Client: The target is type I 3-dehydroquinate dehydratase from Apilactobacillus: MIDVSKWQEEPTKIAVPITGKNQDEIKREVILINDSIDNIDLIEWRIDYIDDLSLSNLKKCNDIIRDIRIPLILTLRSIDEGGNEINDDYFKVLSQCIESLSFDILDVEIDRPFDINSLINQAHQHDIGVIISHHDLKHVLGEASMIDKFKLMENHHADIAKIAIMPTDEKDVLELINASLFAKQQLQIPLISMAMGEKGMISRIMPSHFGSSVSFGSLDKSSAPGQINVTDLRRIINLLR

The starting design is a 79-residue minibinder: MDDEFERLLRRLRRATDDEEIEELLIEMLRHLLRNPGSPHHLKFIIRAVKRLLKRRGFGGIFDDDFDFDDDDRRRRRRR

Predicted starting complex, target first:
Amino acid sequence: MIDVSKWQEEPTKIAVPITGKNQDEIKREVILINDSIDNIDLIEWRIDYIDDLSLSNLKKCNDIIRDIRIPLILTLRSIDEGGNEINDDYFKVLSQCIESLSFDILDVEIDRPFDINSLINQAHQHDIGVIISHHDLKHVLGEASMIDKFKLMENHHADIAKIAIMPTDEKDVLELINASLFAKQQLQIPLISMAMGEKGMISRIMPSHFGSSVSFGSLDKSSAPGQINVTDLRRIINLLR
Amino acid sequence: MDDEFERLLRRLRRATDDEEIEELLIEMLRHLLRNPGSPHHLKFIIRAVKRLLKRRGFGGIFDDDFDFDDDDRRRRRRR
């Protein structure tokens, strides 16, 4: 199993998503990742973008992605938390991926309507690390609730705890900062915390000051509002560290 | 604590060296995090970080509504 415990003390990792719908789009993303590989520490494969979730197609896509030899996060982001609607069962798809695919870390959403402990145990039995995650798109969490949710993720045996919020103002961003720094002192596992959108940009370019071990960049050649390419992101994070 | 933030703010307003600006921005953010800050202080730090990044050629990551352009008489007098 990848040892993520050291991430608490290491420089922030830069992750890039793969969101291709099929093998051809994923091949193109792999080329772009290889062109920028010095600025990328992690890949997050968002399989909620895949048109064909059959195990045969997922295995072929997995082989294409594994030609890149950096750690791979497999994520099925639910529509409730900002992902895409799929025709298949969340638990069934992820359970099959654990059994049949090669990847290093599984994302499991804390608020799924099934026993997530079974999925977490299965991942650990296959030497797969677990991110337990929550994406608060509707601003229902305050500072204390975020702290409680980080603790709950650790209590479910997460290897990494993740909270992302969509802020409406700077107060929301401050609440995330405070919750994350408090949780970092209390938890034994690394955190991923970020504020989404343009108002949350400071959390993505100064992640160590938020207590976050990972920030996400784009594969686009140029940065734009809300999308910082991995080359610029590395330079900016290093400048502001 | 507010006195320390105001001292750092005064230094930031006078700084022209990018390394000094960087050090001040990081120290001001650390200060904010240690003292439950206000949204006003965070807004100021965000504006100052945008200024630094624009000078370093990262202006394309910002919305065109850059508030420092509304600040005034300094822009006229620097020229």
């Amino acid at each position: 199993m990848i040892d993520v415990s050291k991430w608490q003390e290491e420089p922030t990792k830069i992750a890039v998503p793969i969101t291709g719908k099929n093998q051809d789009e994923i091949k193109r993303e792999v080329i772009l990742i290889n062109d920028s590989i010095d600025n990328i520490d992690l890949i997050e494969w968002r399989i909620d973008y895949i048109d064909d979730l059959s195990l045969s197609n997922l295995k072929k896509c997995n082989d294409i992605i594994r030609d890149i030899r950096i750690p791979l996060i497999l994520t099925l982001r639910s529509i409730d938390e900002g992902g895409n609607e799929i025709n298949d069962d969340y638990f069934k798809v992820l359970s099959q991926c654990i059994e049949s695919l090669s990847f290093d870390i599984l994302d499991v959403e804390i608020d799924r309507p099934f026993d997530i402990n079974s999925l977490i145990n299965q991942a650990h039995q296959h030497d797969i690390g677990v991110i337990i995650s929550h994406h608060d798109l509707k601003h229902v969490l305050g500072e204390a609730s975020m702290i409680d949710k980080f603790k709950l993720m650790e209590n479910h045996h997460a290897d990494i705890a993740k909270i992302a919020i969509m802020p409406t103002d700077e107060k929301d961003v401050l609440e995330l900062i405070n919750a994350s720094l408090f949780a970092k002192q209390q938890l034994q596992i690394p955190l991923i915390s970020m504020a989404m959108g343009e108002k949350g940009m400071i959390s993505r370019i100064m992640p160590s000051h938020f207590g976050s071990s990972v920030s996400f960049g784009s594969l686009d050649k140029s940065s734009a509002p809300g999308q910082i390419n991995v080359t610029d992101l590395r330079r900016i994070i290093n400048l502001l560290r | 604590m507010d006195d320390e933030f105001e001292r750092l703010l005064r230094r930031l307003r006078r700084a022209t060296d990018d390394e000094e600006i960087e050090e001040l921005l990081i120290e001001m953010l650390r200060h904010l995090l240690r003292n439950p800050g206000s949204p006003h202080h965070l807004k100021f730090i965000i504006r100052a970080v945008k200024r630094l990044l624009k000078r370093r050629g990262f202006g394309g990551i910002f919305d065109d509504d850059f508030d420092f352009d509304d600040d005034d008489r300094r822009r006229r007098r620097r020229r």

Where does it sit?

Consultant: On a mostly helical surface, with hydrophobic patches around target L174, M201 and L239 and charged residues alongside. The binder meets it with its second and third helices and the following loop. All the structures and outcomes here are predictions, untested by experiment.

Client: What does R56F do in the first round?

Consultant: It comes out behind in the prediction. R56, on the binder's third helix, lies against target L239, and phenylalanine does the same while binder I45 gains contact with target I202. These contacts don't explain the setback. The starting design remains the parent sequence, on which the next mutation is made.

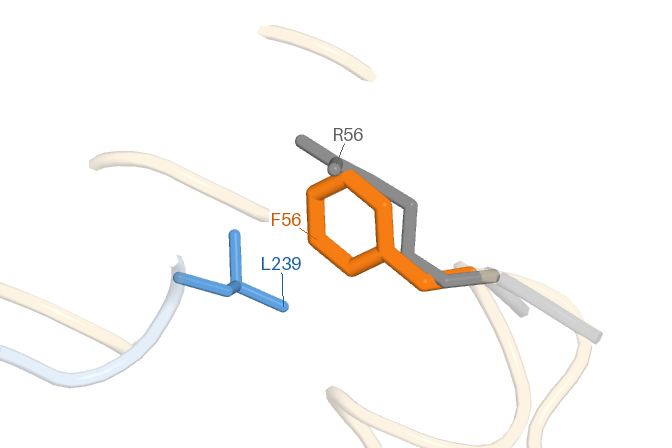
R56F beside target L239, with the old side chain gray, the new one orange and target residues blue. In every panel, a dashed line is a polar contact in that particular model; the text counts only contacts that most of the models share.

Client: And F62L, in the loop?

Consultant: Predicted affinity decreases. F62 rests against target M201, whereas the leucine cannot be placed reliably. The broad aromatic ring may settle against methionine better than a smaller, branched side chain does. F62 stays.

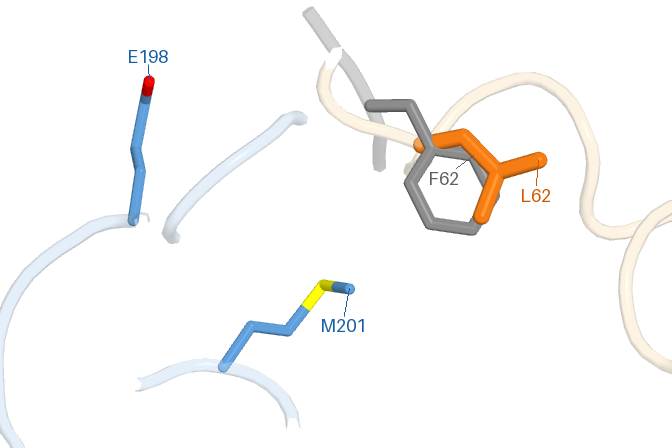
F62L with target E198 and M201.

Client: What about I26V together with F62Y?

Consultant: The predicted effect is negative. On the second helix, I26 touches target L240 and R241, while valine meets target H209 instead, and binder L33 loses its contact with that histidine. Y62 only grazes target M201 and P225. Either the shorter side chain or the added hydroxyl could loosen the packing, and neither mutation is kept.

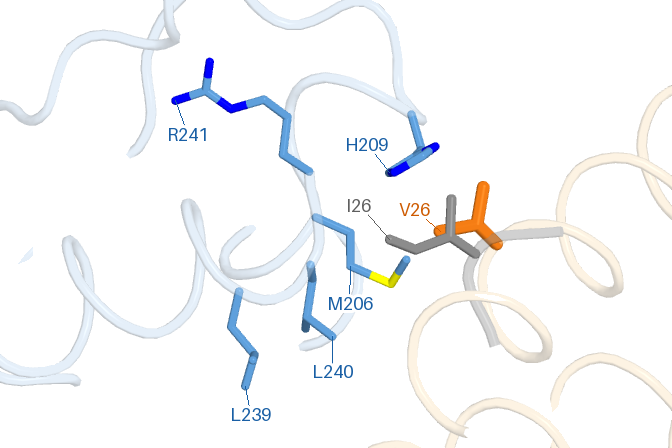
I26V with target M206, H209, L239, L240 and R241.

Client: How do S38A and F58L fare?

Consultant: They come out ahead in the prediction, and both enter the parent sequence. Both lie in loops. S38 brushes target L174, while alanine has no steady contact. L58 keeps the phenylalanine's target partners, D232, R235 and I236. Elsewhere, binder I26 gains target H209 as L33 loses it, and binder I61 gains target I236. The smaller leucine may let the loop settle closer, but the two mutations' effects can't be separated.

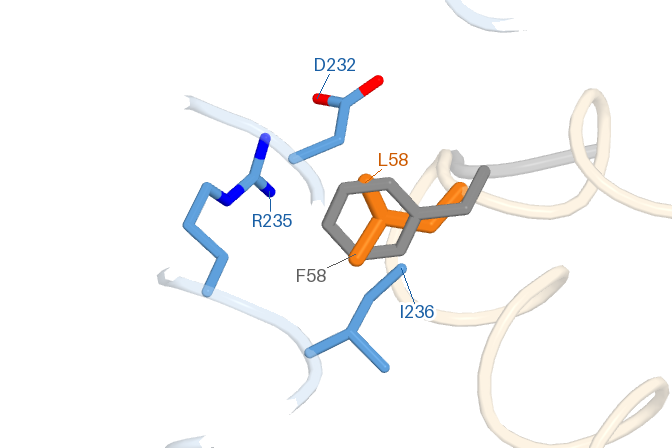
F58L with target D232, R235 and I236.

Client: What happens with E22Q?

Consultant: Predicted affinity increases. E22, on the second helix, leans on target L239, and glutamine forms a hydrogen bond to that residue's backbone. Its amide can donate to a carbonyl, which a charged glutamate cannot, and that plausibly explains the gain. Binder P39 also picks up target E170. Q22 is carried forward.

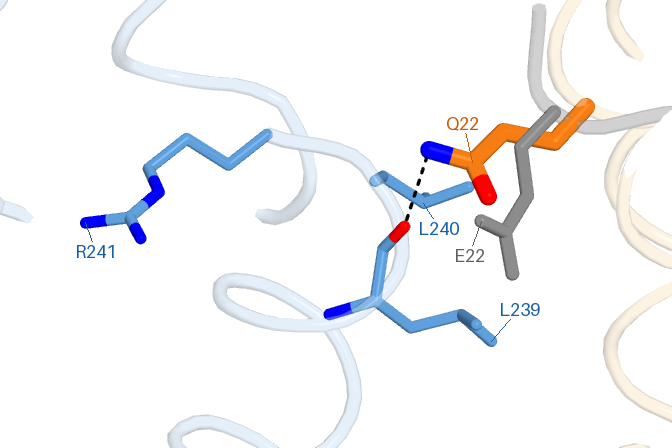
E22Q with target L239, L240 and R241.

Client: And R74Q, on the fourth helix?

Consultant: The prediction is essentially unchanged. Neither side chain has a lasting contact with the target, so removing this charge seems to matter little. The parent sequence keeps R74.

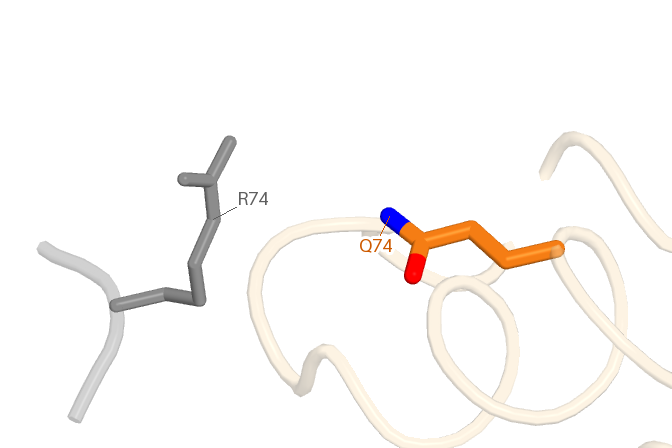
R74Q, with the old binder laid onto the new pose and no target residue near enough to draw.

Client: What does L52F with D63V give?

Consultant: They come out about level with the parent sequence. At position 52, on the third helix, contact shifts from target L239 to L240. In the loop, valine removes a negative charge close to target E198 and touches target P225. That sounds helpful, but the pair could hide offsetting effects. Neither is adopted.

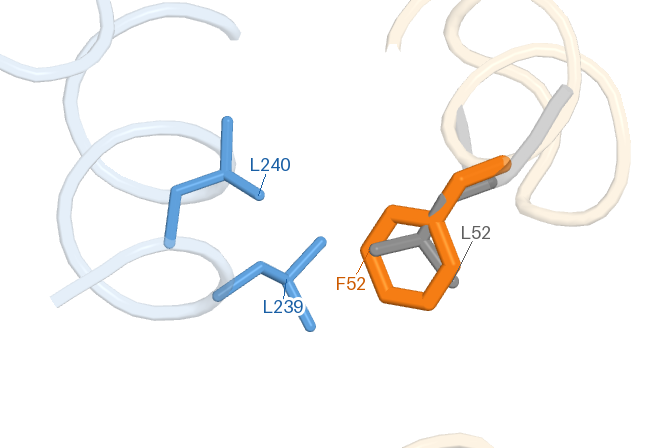
L52F with target L239 and L240.

Client: How about L32Y and I46N?

Consultant: They come out far behind in the prediction and are dropped. In the parent sequence, L32 on the second helix contacts target L174, and I46 on the third contacts target I202. Neither replacement has a dependable modelled position. A bulkier tyrosine may not fit, and a polar asparagine may disrupt hydrophobic packing, but either or both could be responsible.

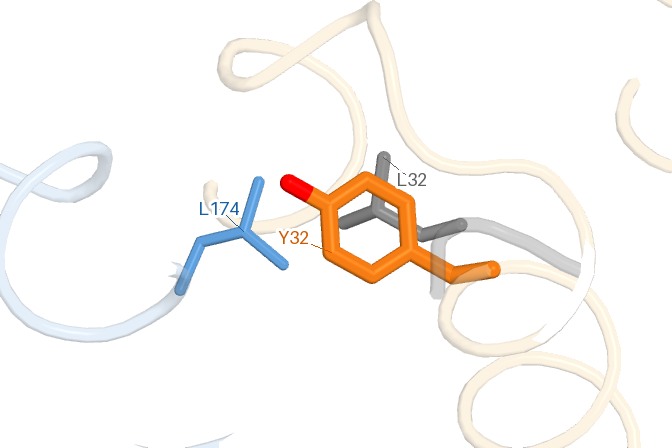
L32Y with target L174.

Client: And L42Y with R73H?

Consultant: Predicted affinity decreases, so the parent sequence stands. L42, on the third helix, nestles against target E170, V173 and L174. Tyrosine keeps those and reaches target I202, but binder P39 loses target E170. Position 73, on the fourth helix, has no steady target contact either way. Crowding by the ring is a reasonable guess, though this round doesn't isolate it.

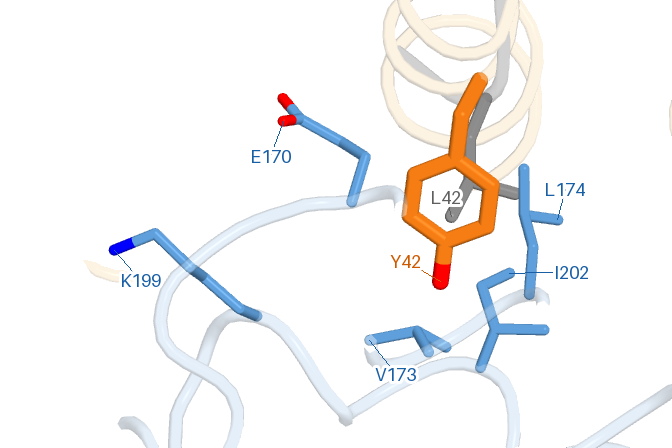
L42Y with target E170, V173, L174, K199 and I202.

Client: What does R78K do?

Consultant: Its predicted effect is neutral. This fourth-helix position keeps its positive charge, and neither residue engages the target consistently. R78 stays.

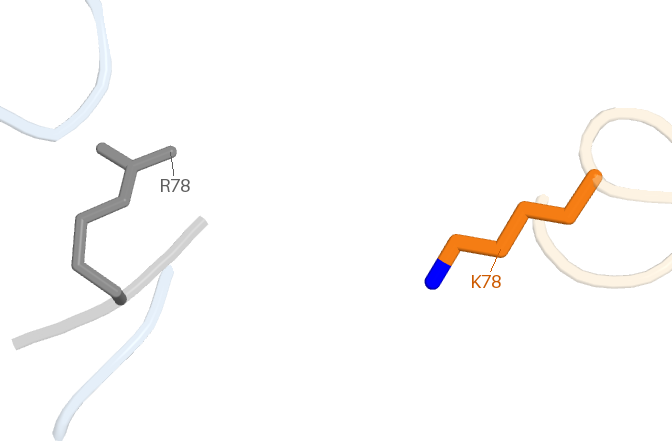
R78K, with the old binder overlaid on the new pose and no target residue within drawing range.

Client: What about D63S?

Consultant: The predicted effect is positive, and S63 joins the parent sequence. Aspartate puts a negative charge beside target E198. Serine hydrogen-bonds to that glutamate through both backbone and side chain, and touches target P225. Trading repulsion for a small donor probably helps seat the whole stretch: binder I61 gains a backbone-to-backbone hydrogen bond with target G226, while binder F66 and F68 reach target K199 and D169, respectively.

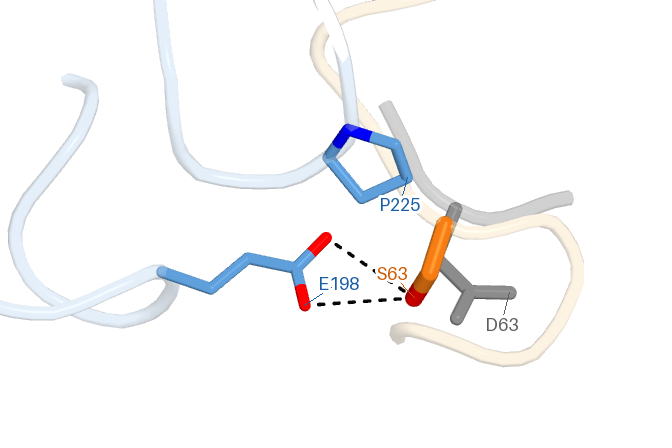
D63S with target E198 and P225.

Client: How does R56F fare on this parent sequence?

Consultant: It comes out about even and isn't kept. Both residues again lie against target L239. The same mutation falls behind on the starting design, so its effect seems to depend on the surrounding sequence, though the ring offers no advantage in either.

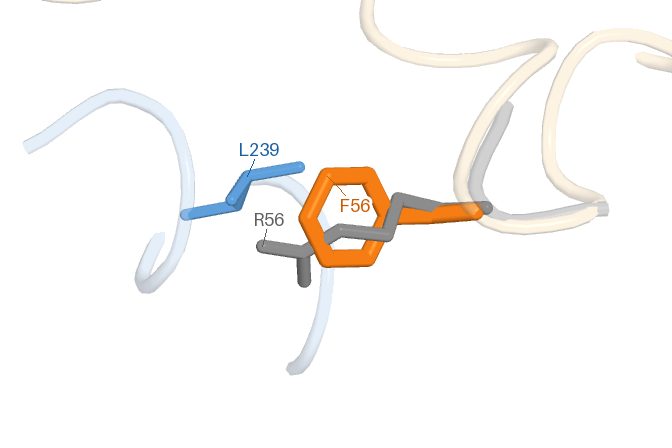
R56F with target L239.

Client: And P39A, at the start of the third helix?

Consultant: Predicted affinity holds roughly steady. Alanine keeps proline's contact with target K171 and adds L174. Binder D18 reaches target L239, and Q22 gains a hydrogen bond to the backbone of target N238 and contact with R241. However, binder I61, F66 and F68 lose their links to target G226, K199 and D169. Gains and losses may cancel, and P39 remains.

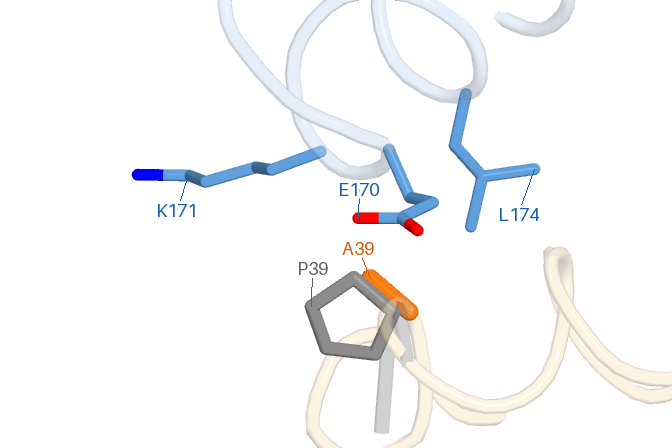
P39A with target E170, K171 and L174.

Client: What comes of L29Y?

Consultant: There is no clear predicted change. L29, on the second helix, touches target H209. Tyrosine adds target M206, and binder I46 gains contact with target I202. The ring appears to fit, but the extra contact brings no evident benefit, so leucine stays.

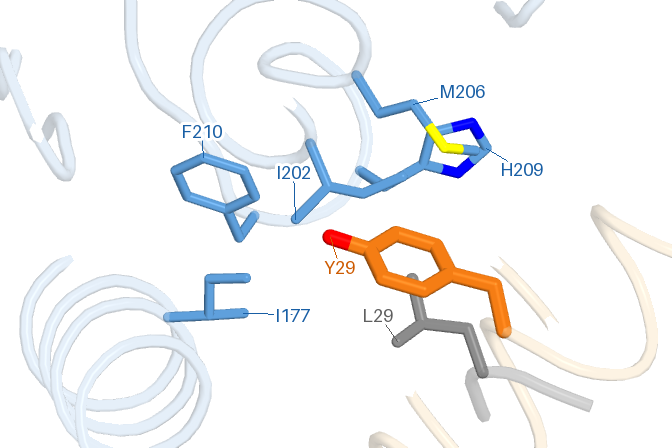
L29Y with target I177, I202, M206, H209 and F210.

Client: And I61V, in the loop?

Consultant: It roughly ties with the parent sequence in the prediction. Valine keeps the backbone bond to target G226 and the packing against I228 and I236, but gives up M201 and I205. Binder F62 picks up target I205, perhaps compensating. I61 is retained.

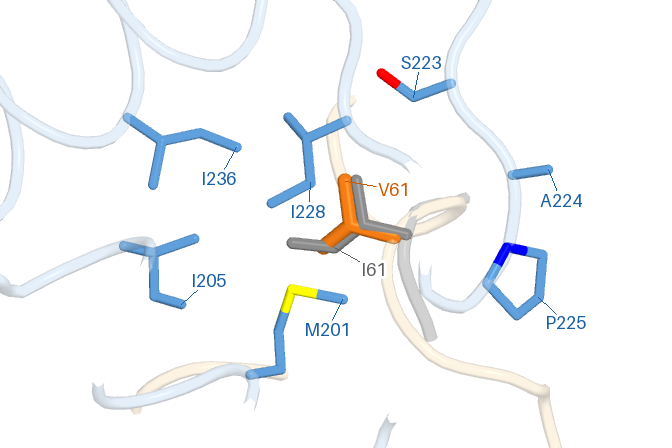
I61V with target M201, I205, S223, A224, P225, I228 and I236.

Client: What does R34A do?

Consultant: Predicted affinity stays about the same. Although position 34 is on the second helix, neither arginine nor alanine holds a contact with the target, which probably explains it. The mutation isn't carried forward.

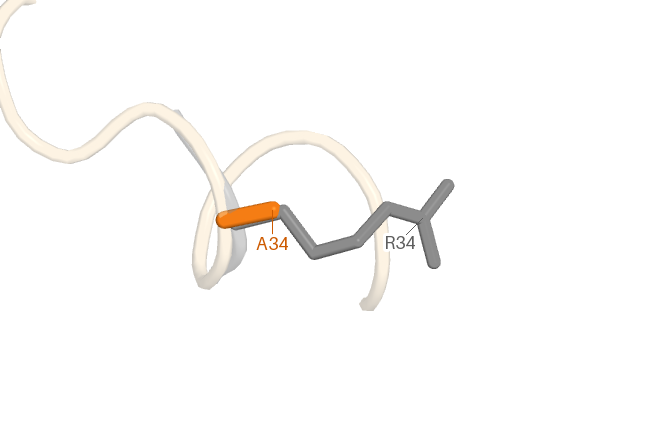
R34A, with no target residue close enough to show.

Client: How about L52V combined with R56F?

Consultant: The predicted effect is neutral, and the parent sequence is unchanged. The shorter V52 only skims target L239, where leucine packs against it. F56 keeps its own L239 contact and adds a backbone hydrogen bond to target R235. Binder D18 also gains target L239, while Q22 bonds to the backbone of target N238 and touches R241. These additions may offset the looser packing at 52.

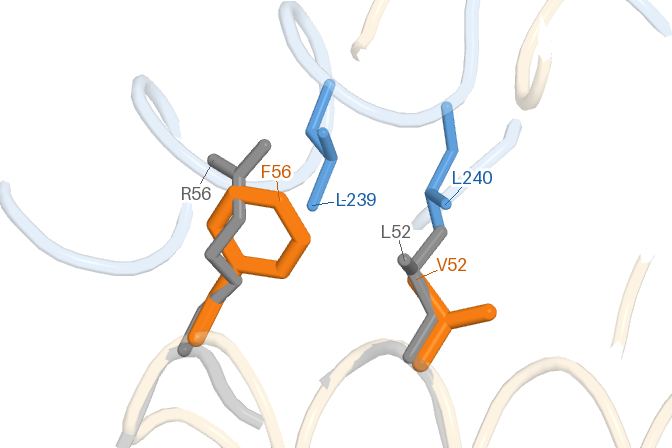
R56F and L52V with target L239 and L240.

Client: Which design is best overall?

Consultant: The one carrying E22Q, S38A, F58L and D63S. It comes out far ahead of the start in the prediction, with a confidently modelled interface: MDDEFERLLRRLRRATDDEEIQELLIEMLRHLLRNPGAPHHLKFIIRAVKRLLKRRGLGGIFSDDFDFDDDDRRRRRRR

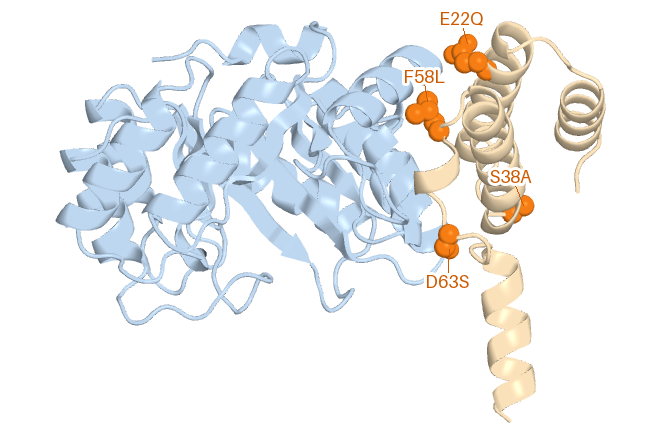
The final complex, with the target pale blue, the binder pale orange and the side chains changed by E22Q, S38A, F58L and D63S as orange spheres.

Client: So what does this target want from a binder?

Consultant: The predictions favor hydrophobic packing flanked by neutral hydrogen-bond donors. The clearest evidence is for glutamine at binder position 22, which bonds to the target's C-terminal backbone (at R241 in the final model), and serine at 63, facing target E198. Each beats an acidic residue as a single mutation.

For packing, binder L32, L33 and L42 cover the target patch around L174 and I177, while L25, I26 and L29 cover the region of target M206 and H209. Binder L52, L53, R56 and L58 line the target helix bearing I236 and L239. In the loop, the predictions favor phenylalanine at 62 against target M201, and accept isoleucine or valine at 61, whose backbone bonds to target G226.

They argue against acids at 22 and 63, leucine at 62, and the pairs I26V with F62Y, L42Y with R73H and especially L32Y with I46N. Adding aromatic rings at 29, 52 or 56 brings no predicted gain in the combinations tried, nor does changing the arginines at 34, 74 and 78, which lack steady contact with the target.